# Tuning a minibinder against the helix and sheet of a secreted protein

The target is a secreted protein with this sequence: MRMRRSLAAGLGAVTLLLALPASPASAADGEFRYRYVGTGGINLNGRLTDPESGVCIDIPETEGNNFPALAPQNLTDSAATVFLEAHCDGDVFFVMPPGRRLGDRLRFRSVVFS

The starting design is a minibinder of 81 residues: QKYIHMKFSPEELEEAKKFLKTKEGKKALRLYMAVGLSESILKAFIKKIGAKALGSEDDEVVEIRLTDKNIDAFLEIVNNQ

Co-folded model of the target and the binder:
């Protein structure tokens, strides 16, 4: 069975629309800090140093059945987009400009730097 | 920083609206909005959808929710650049 031409054409048109050049192989400069829940429910500090731009980064301490991270602080020179779900999925995300921070209300499992 | 200026025919616009509401389209859109959007377009989008800032310290962190209505609003902003 041949692939349907209309489906391929539709995907191609929108892919071109959203086909931005990936960020140059570069990194945000600075630290992205967060807290996570460790053994016994104790909040611990985590961080990403000079994180790569343009790619989805899963917060390592939130893998599997672990709780999501909280209290993000974007101390990089780039905007950070944090997602409630892993793999930068889901319909809801939060854009954090450089230098911005949030308290314990925001839960997240992944982040992309611009 | 590159700014993407897009002009859609009416047919392309309707096709884009349909695709961007699918699971695959939203995945691409999330990445584009996180990485590819100019600050001015992002601010215009936030204002158009009425998004509110989060945080208690005058932070400018904004929740974005990709509802069908918000996706339509995004495409209208981009198409009118």
């Amino acid at each position: 069975m041949r692939m349907r031409r209309s489906l391929a054409a539709g995907l191609g048109a929108v892919t071109l629309l959203l086909a931005l050049p990936a960020s140059p192989a570069s990194a945000a400069d600075g630290e992205f800090r967060y807290r996570y829940v460790g053994t016994g429910g104790i909040n611990l500090n985590g961080r990403l140093t000079d994180p790569e731009s343009g790619v989805c980064i899963d917060i390592p301490e939130t893998e599997g059945n672990n709780f999501p991270a909280l209290a993000p602080q974007n101390l990089t020179d780039s905007a950070a987009t944090v997602f409630l779900e892993a793999h930068c999925d889901g319909d809801v995300f939060f854009v954090m400009p450089p230098g911005r921070r949030l308290g314990d209300r925001l839960r997240f499992r992944s982040v992309v730097f611009s | 920083q590159k700014y993407i200026h897009m002009k859609f025919s009416p047919e392309e616009l309707e096709e884009a609206k349909k695709f961007l509401k699918t699971k695959e389209g939203k995945k691409a859109l999330r990445l584009y909005m996180a990485v590819g959007l100019s600050e001015s377009i992002l601010k215009a989008f936030i204002k158009k959808i009425g998004a509110k800032a989060l945080g208690s310290e005058d932070d400018e962190v904004v929740e974005i929710r990709l509802t069908d209505k918000n996706i339509d609003a995004f495409l209208e902003i981009v198409n009118n650049q």

## The site

The binder meets two parts of the target. One is a greasy helix bearing L11, V14, L17 and L18, which faces the binder's first two helices. The other is a sheet whose edge runs from V92 to M96, just after a loop holding the acidic D89 and D91. A binder strand pairs with that edge, backbone to backbone, while the binder's helix 2 lies against the target's F83, F93 and V112.

Every structure here is computed rather than measured, as is every verdict on whether binding rises, falls or holds. Each candidate is built on the best design so far and compared with it.

## Helices 2 and 3 and their neighbors

We begin with Y32Q + L54K. Put simply, the pair is predicted to make this binder stick less tightly. Y32, on helix 2, rests against the target's L18 and L20, and L54, in a loop, covers the target's F94 and L102. The candidate has no reliable placement on the target. Both changes put polar groups on greasy patches, a plausible cost, but their effects can't be separated.

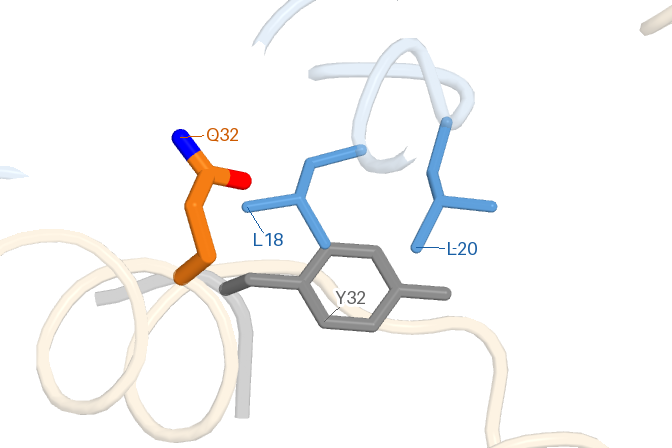
Y32Q near the target's L18 and L20, with the old side chain in gray, the new one in orange and target residues in blue. The close-ups each come from a single predicted structure, whose polar contacts are dashed; the discussion ignores those that don't recur across predictions.

Assuming the binder acquires L42Y, the complex is expected to be more stable. From helix 3, leucine only grazes the target's V95, whereas tyrosine settles against it. The longer, broader side chain probably fills space at the sheet's edge that leucine leaves open. L42Y is carried forward.

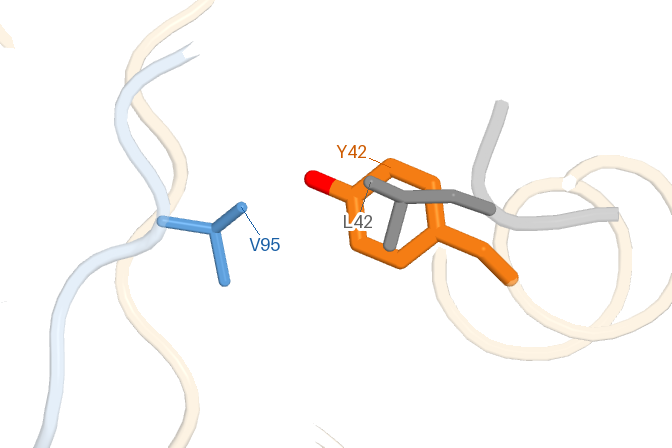
L42Y beside the target's V95.

The L31R + I64Q variant should, by prediction, bind far less tightly than the best design so far. L31, on helix 2, brushes the target's G54 and V112. I64, on the strand, both lies against the target's F93 and hydrogen-bonds to its backbone. No convincing complex emerges for the candidate. Burying a charge or an amide is often expensive, and either could be responsible.

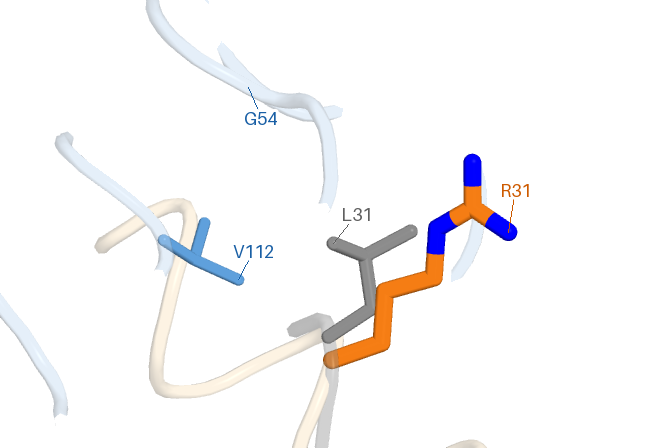
L31R near the target's G54 and V112, with the variant overlaid on the earlier design's pose.

Next comes R30E, which in the model makes the binder stick much less tightly. R30, on helix 2, lies along the target's F83 and F93, hydrogen-bonds to the backbone of C88 and G90, and forms a salt bridge with D89. Glutamate keeps the aromatic contacts but loses those polar links and brings a negative charge close to the target's D91. The binder's K27 picks up a salt bridge to D89, evidently too little to compensate.

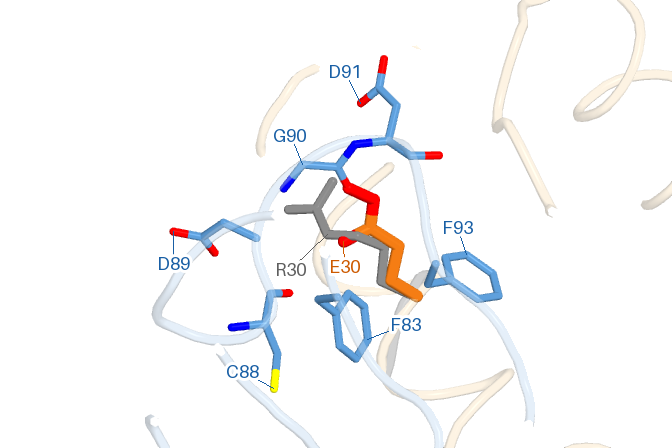
R30E among the target's F83, F93 and loop residues C88 to D91.

With L29K, the computed complex is far less stable. L29, also on helix 2, makes only slight contact with the target's L18, and the lysine version has no dependable pose. So faint a contact hardly explains the loss. The leucine may instead help hold the binder's own helices together.

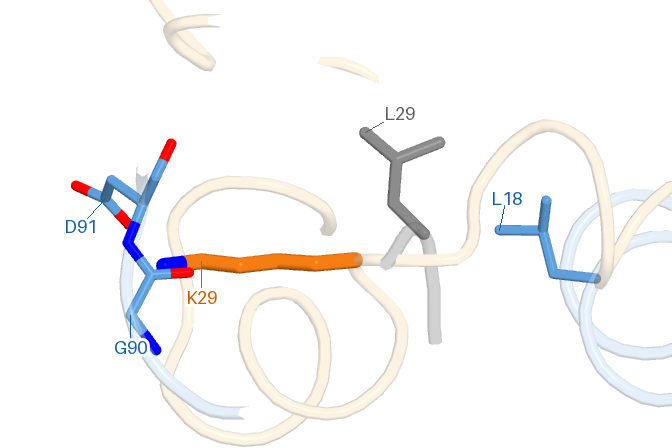
L29K near the target's L18, G90 and D91, with the variant overlaid on the earlier design's pose.

The R30Q variant is expected to bind much less tightly than the best design so far. Arginine's links to the target's acidic loop give way to a complex that can't be modelled with any certainty. Glutamine can donate hydrogen bonds, but it is shorter and neutral. Taken with R30E, this suggests that avoiding repulsion isn't enough: the position seems to need positive charge, reach or both.

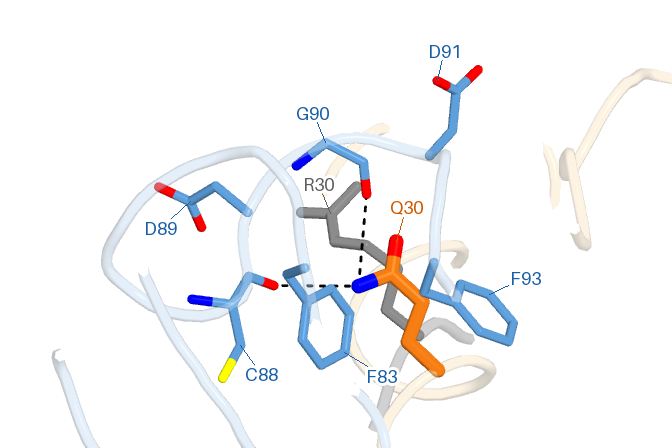
R30Q with the target's F83, F93 and the loop from C88 to D91.

## Helix 1, the N-terminus and the strand

Together, E15P + F19Y are predicted to make the binder stick less tightly. Both sit on helix 1. In the best design so far, E15 has no lasting target contact, and proline merely skims the target's L11. Tyrosine keeps phenylalanine's contact with L11 and adds a hydrogen bond to the target's T15, while the binder's L20 loses touch with the target's V14. Proline tends to distort helices, which makes it a suspect, though it isn't tested alone.

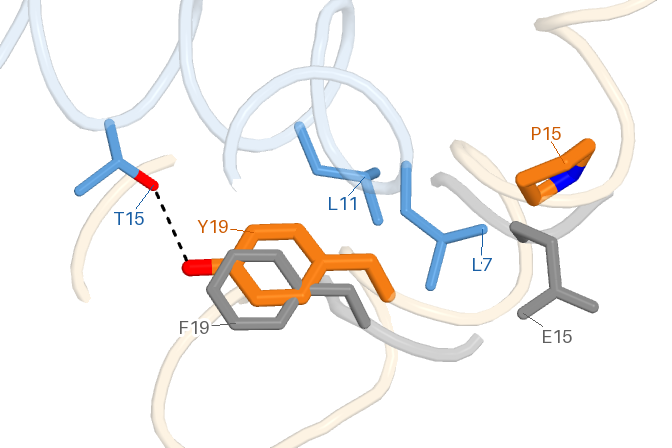
E15P + F19Y near the target's L7, L11 and T15.

If the binder takes on L54N + E63L, the modelled complex is much less stable. L54 leans on the target's F94, and E63, on the strand, lies across the target's V92 and F94. The candidate finds no trustworthy position. Leucine might seem a natural match for those nonpolar neighbors, but asparagine removes a greasy side chain from the same patch, so neither change can be judged separately.

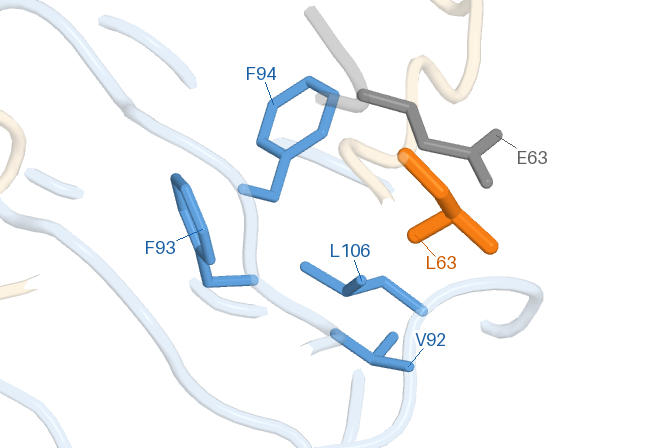
E63L beside the target's V92, F93, F94 and L106.

The Y3V variant is predicted to bind about as well as the best design so far. Position 3 lies in the binder's N-terminal loop, where neither tyrosine nor valine keeps a consistent hold on the target. There seems to be little for the smaller side chain to lose, and the change is not kept.

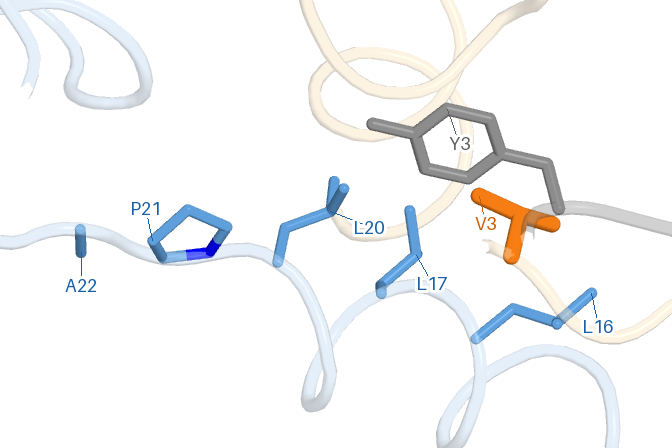
Y3V near the target's L16, L17 and L20.

In short, L31A + V62I is expected to make the binder stick far less tightly. Alanine shortens the side chain that brushes the target's G54 and V112, while isoleucine enlarges a strand residue whose backbone pairs with the target's V95. The resulting pose is too uncertain to interpret. A cavity at 31 or crowding at 62 could each account for the drop.

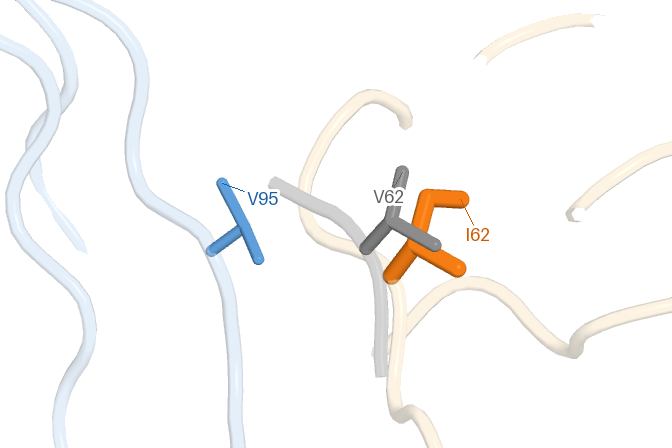
V62I next to the target's V95.

Given V35G, the complex is predicted to be less stable. V35, on helix 2, nestles against the target's G54, whereas glycine manages only a faint touch on the target's S114. A new contact between the binder's E12 and the target's A9 doesn't make up the difference. Glycine probably costs both packing and helix stability.

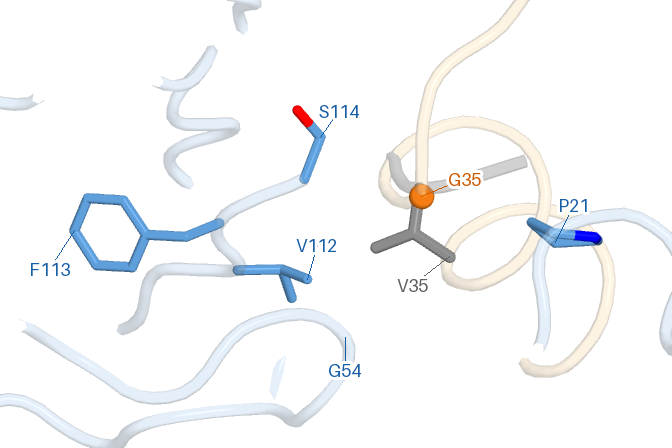
V35G near the target's G54, V112 and S114.

By the same computation, the I64F + L66P variant should bind far less tightly than the best design so far. I64 and L66 flank the target's F93, and their backbones hydrogen-bond to the target's F93 and D91, respectively. The candidate doesn't dock convincingly. Proline has no backbone NH to donate and phenylalanine adds bulk, so either might upset the strand pairing.

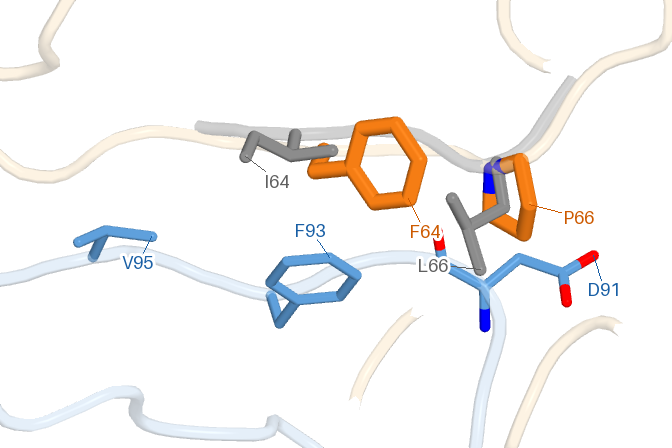
I64F + L66P by the target's D91, F93 and V95, with the variant overlaid on the earlier design's pose.

## The first two helices and the loops

Put simply, Y3F + R30K makes this binder stick more tightly in the model. F3 reaches the target's L17, which tyrosine did not steadily do. K30 keeps the contacts with the target's F83 and F93 and the hydrogen bonds to the backbone of C88 and G90, but gives up the salt bridge to D89. That bridge thus looks dispensable when a long, positive side chain remains. Neither change can claim the gain alone, and both are carried forward.

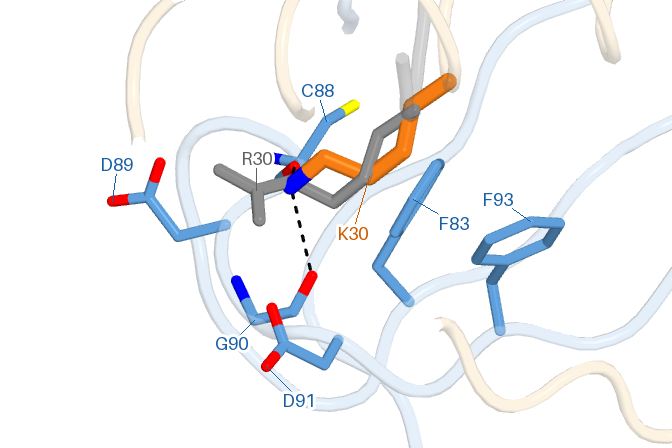
R30K among the target's F83, F93 and loop residues C88 to D91.

Once the binder acquires F19Y + L37I, the complex is expected to be more stable. F19 has by now no steady target contact, while tyrosine lies against the target's L11 and V14. Loop position 37 stays clear of the target with either residue. Elsewhere, the binder's E12 meets the target's G10, and its E60 loses a salt bridge to the target's R100.

Both changes are kept. The result fits the suspicion about proline in E15P + F19Y, although the background differs and F19Y is never isolated.

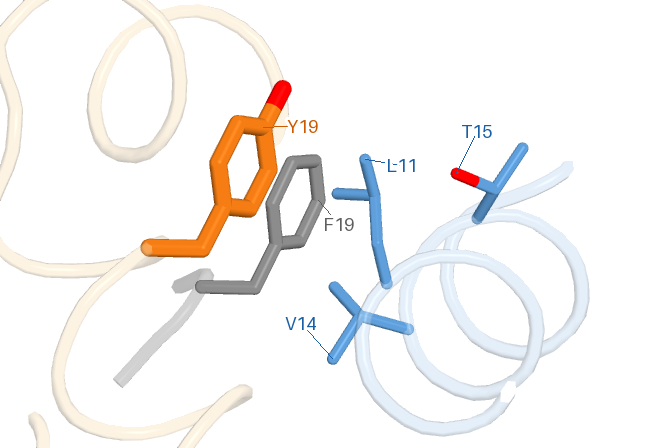
F19Y beside the target's L11, V14 and T15.

The L66F variant is predicted to bind much less tightly than the best design so far. Leucine, just past the strand, sits against the target's F93 and makes a backbone hydrogen bond to D91. With phenylalanine, the binder's placement becomes uncertain. Both residues are hydrophobic, so shape is the likely issue: a rigid ring may not fit here.

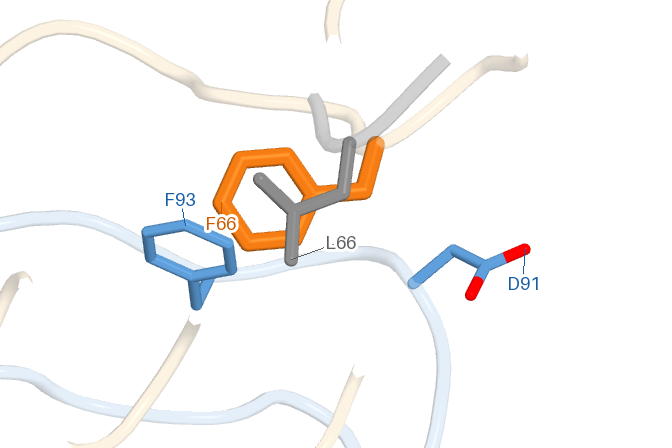
L66F near the target's D91 and F93.

L31I, on its own, makes the modelled binder stick less tightly. L31 now rests on the target's L20, whereas isoleucine only brushes the target's G54 and V112. The salt bridge from the binder's E60 to the target's R100 returns without rescuing it. The two side chains are the same size, so branching nearer the backbone probably spoils the fit.

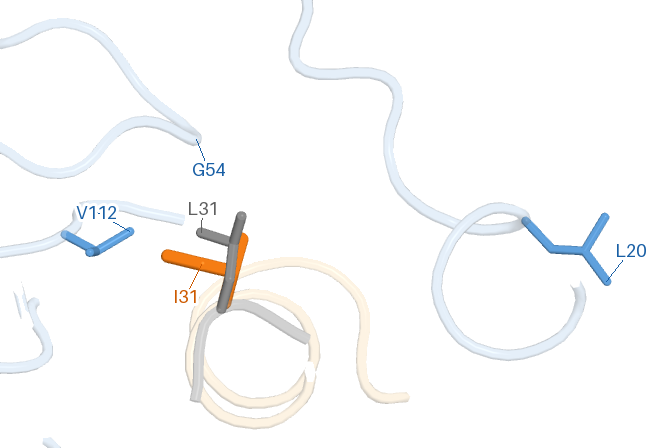
L31I with the target's L20, G54 and V112.

Assuming the binder acquires M33I, the computed complex is more stable. On helix 2, methionine has only a glancing contact with the target's F93 at this stage, and isoleucine sits snugly against the ring. A compact, less flexible side chain seems to suit this spot. M33I is carried forward.

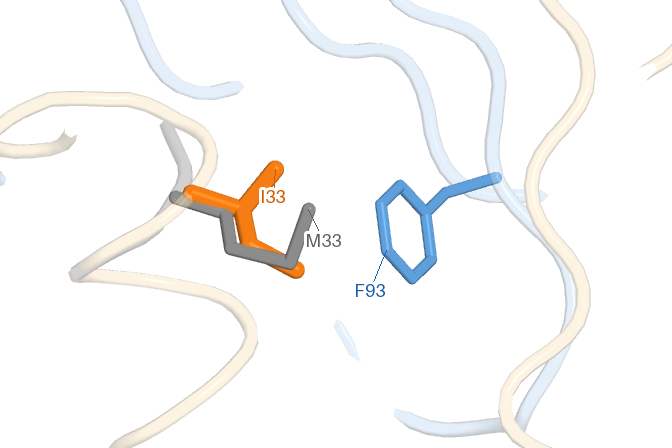
M33I next to the target's F93.

The L54Y variant is expected to bind about as well as the best design so far. Leucine covers the target's F94 and L102, while tyrosine just grazes F94. The thinner contacts don't explain the unchanged outcome, though this loop may simply tolerate a large aromatic residue. Leucine stays.

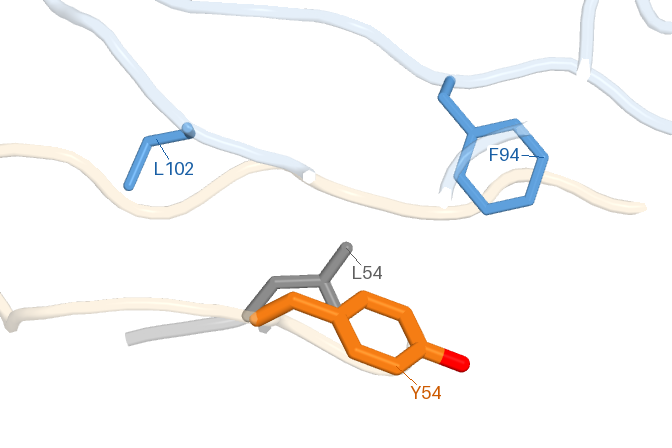
L54Y near the target's F94 and L102.

## The whole interface

The best design overall combines Y3F + F19Y + R30K + M33I + L37I + L42Y. It is predicted to bind far better than the starting design, and its interface is modelled with confidence.

Its sequence is: QKFIHMKFSPEELEEAKKYLKTKEGKKALKLYIAVGISESIYKAFIKKIGAKALGSEDDEVVEIRLTDKNIDAFLEIVNNQ

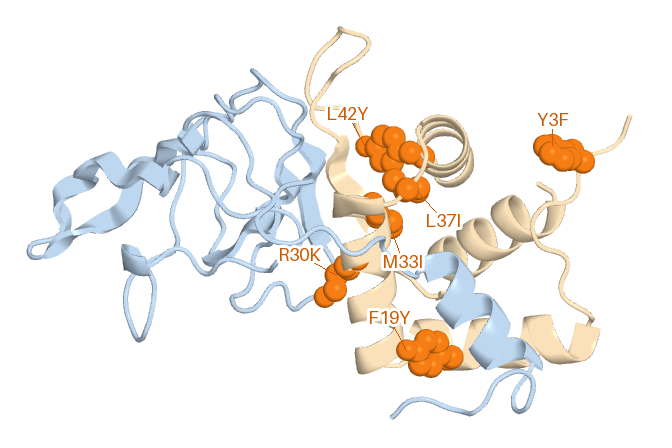
The final complex, with the target in pale blue, the binder in pale orange and side chains that differ from the start as orange spheres.

## What this target wants

At the sheet, the predictions favor a binder strand whose V62, I64 and following L66 pair with the backbone of the target's V95, F93 and D91. They favor aliphatic side chains around the target's F93, supplied by I33, I64 and L66, and a tyrosine at 42 to reach the target's V95. Binder position 54, over the target's F94, accepts leucine or tyrosine.

At the acidic loop, they favor a long, positive side chain at binder position 30, lysine or arginine, that can hydrogen-bond to the backbone of the target's C88 and G90. The binder's K26 adds a salt bridge to the target's D91.

Along the target's helix and the L20 beyond it, the favored surface is nonpolar or aromatic. The binder's Y19 meets L11 and V14, its Y32 meets L18, and its L31 and V35 meet L20.

The predictions argue against glutamate or glutamine at binder position 30, lysine at 29, isoleucine at 31, glycine at 35 and phenylalanine at 66. Prolines in helix 1 or beside the strand, and polar replacements for greasy contact residues, also look risky, though that evidence comes mostly from paired changes. Shape appears to matter as much as greasiness: isoleucine improves predicted binding at 33 and weakens it at 31, on the same helix.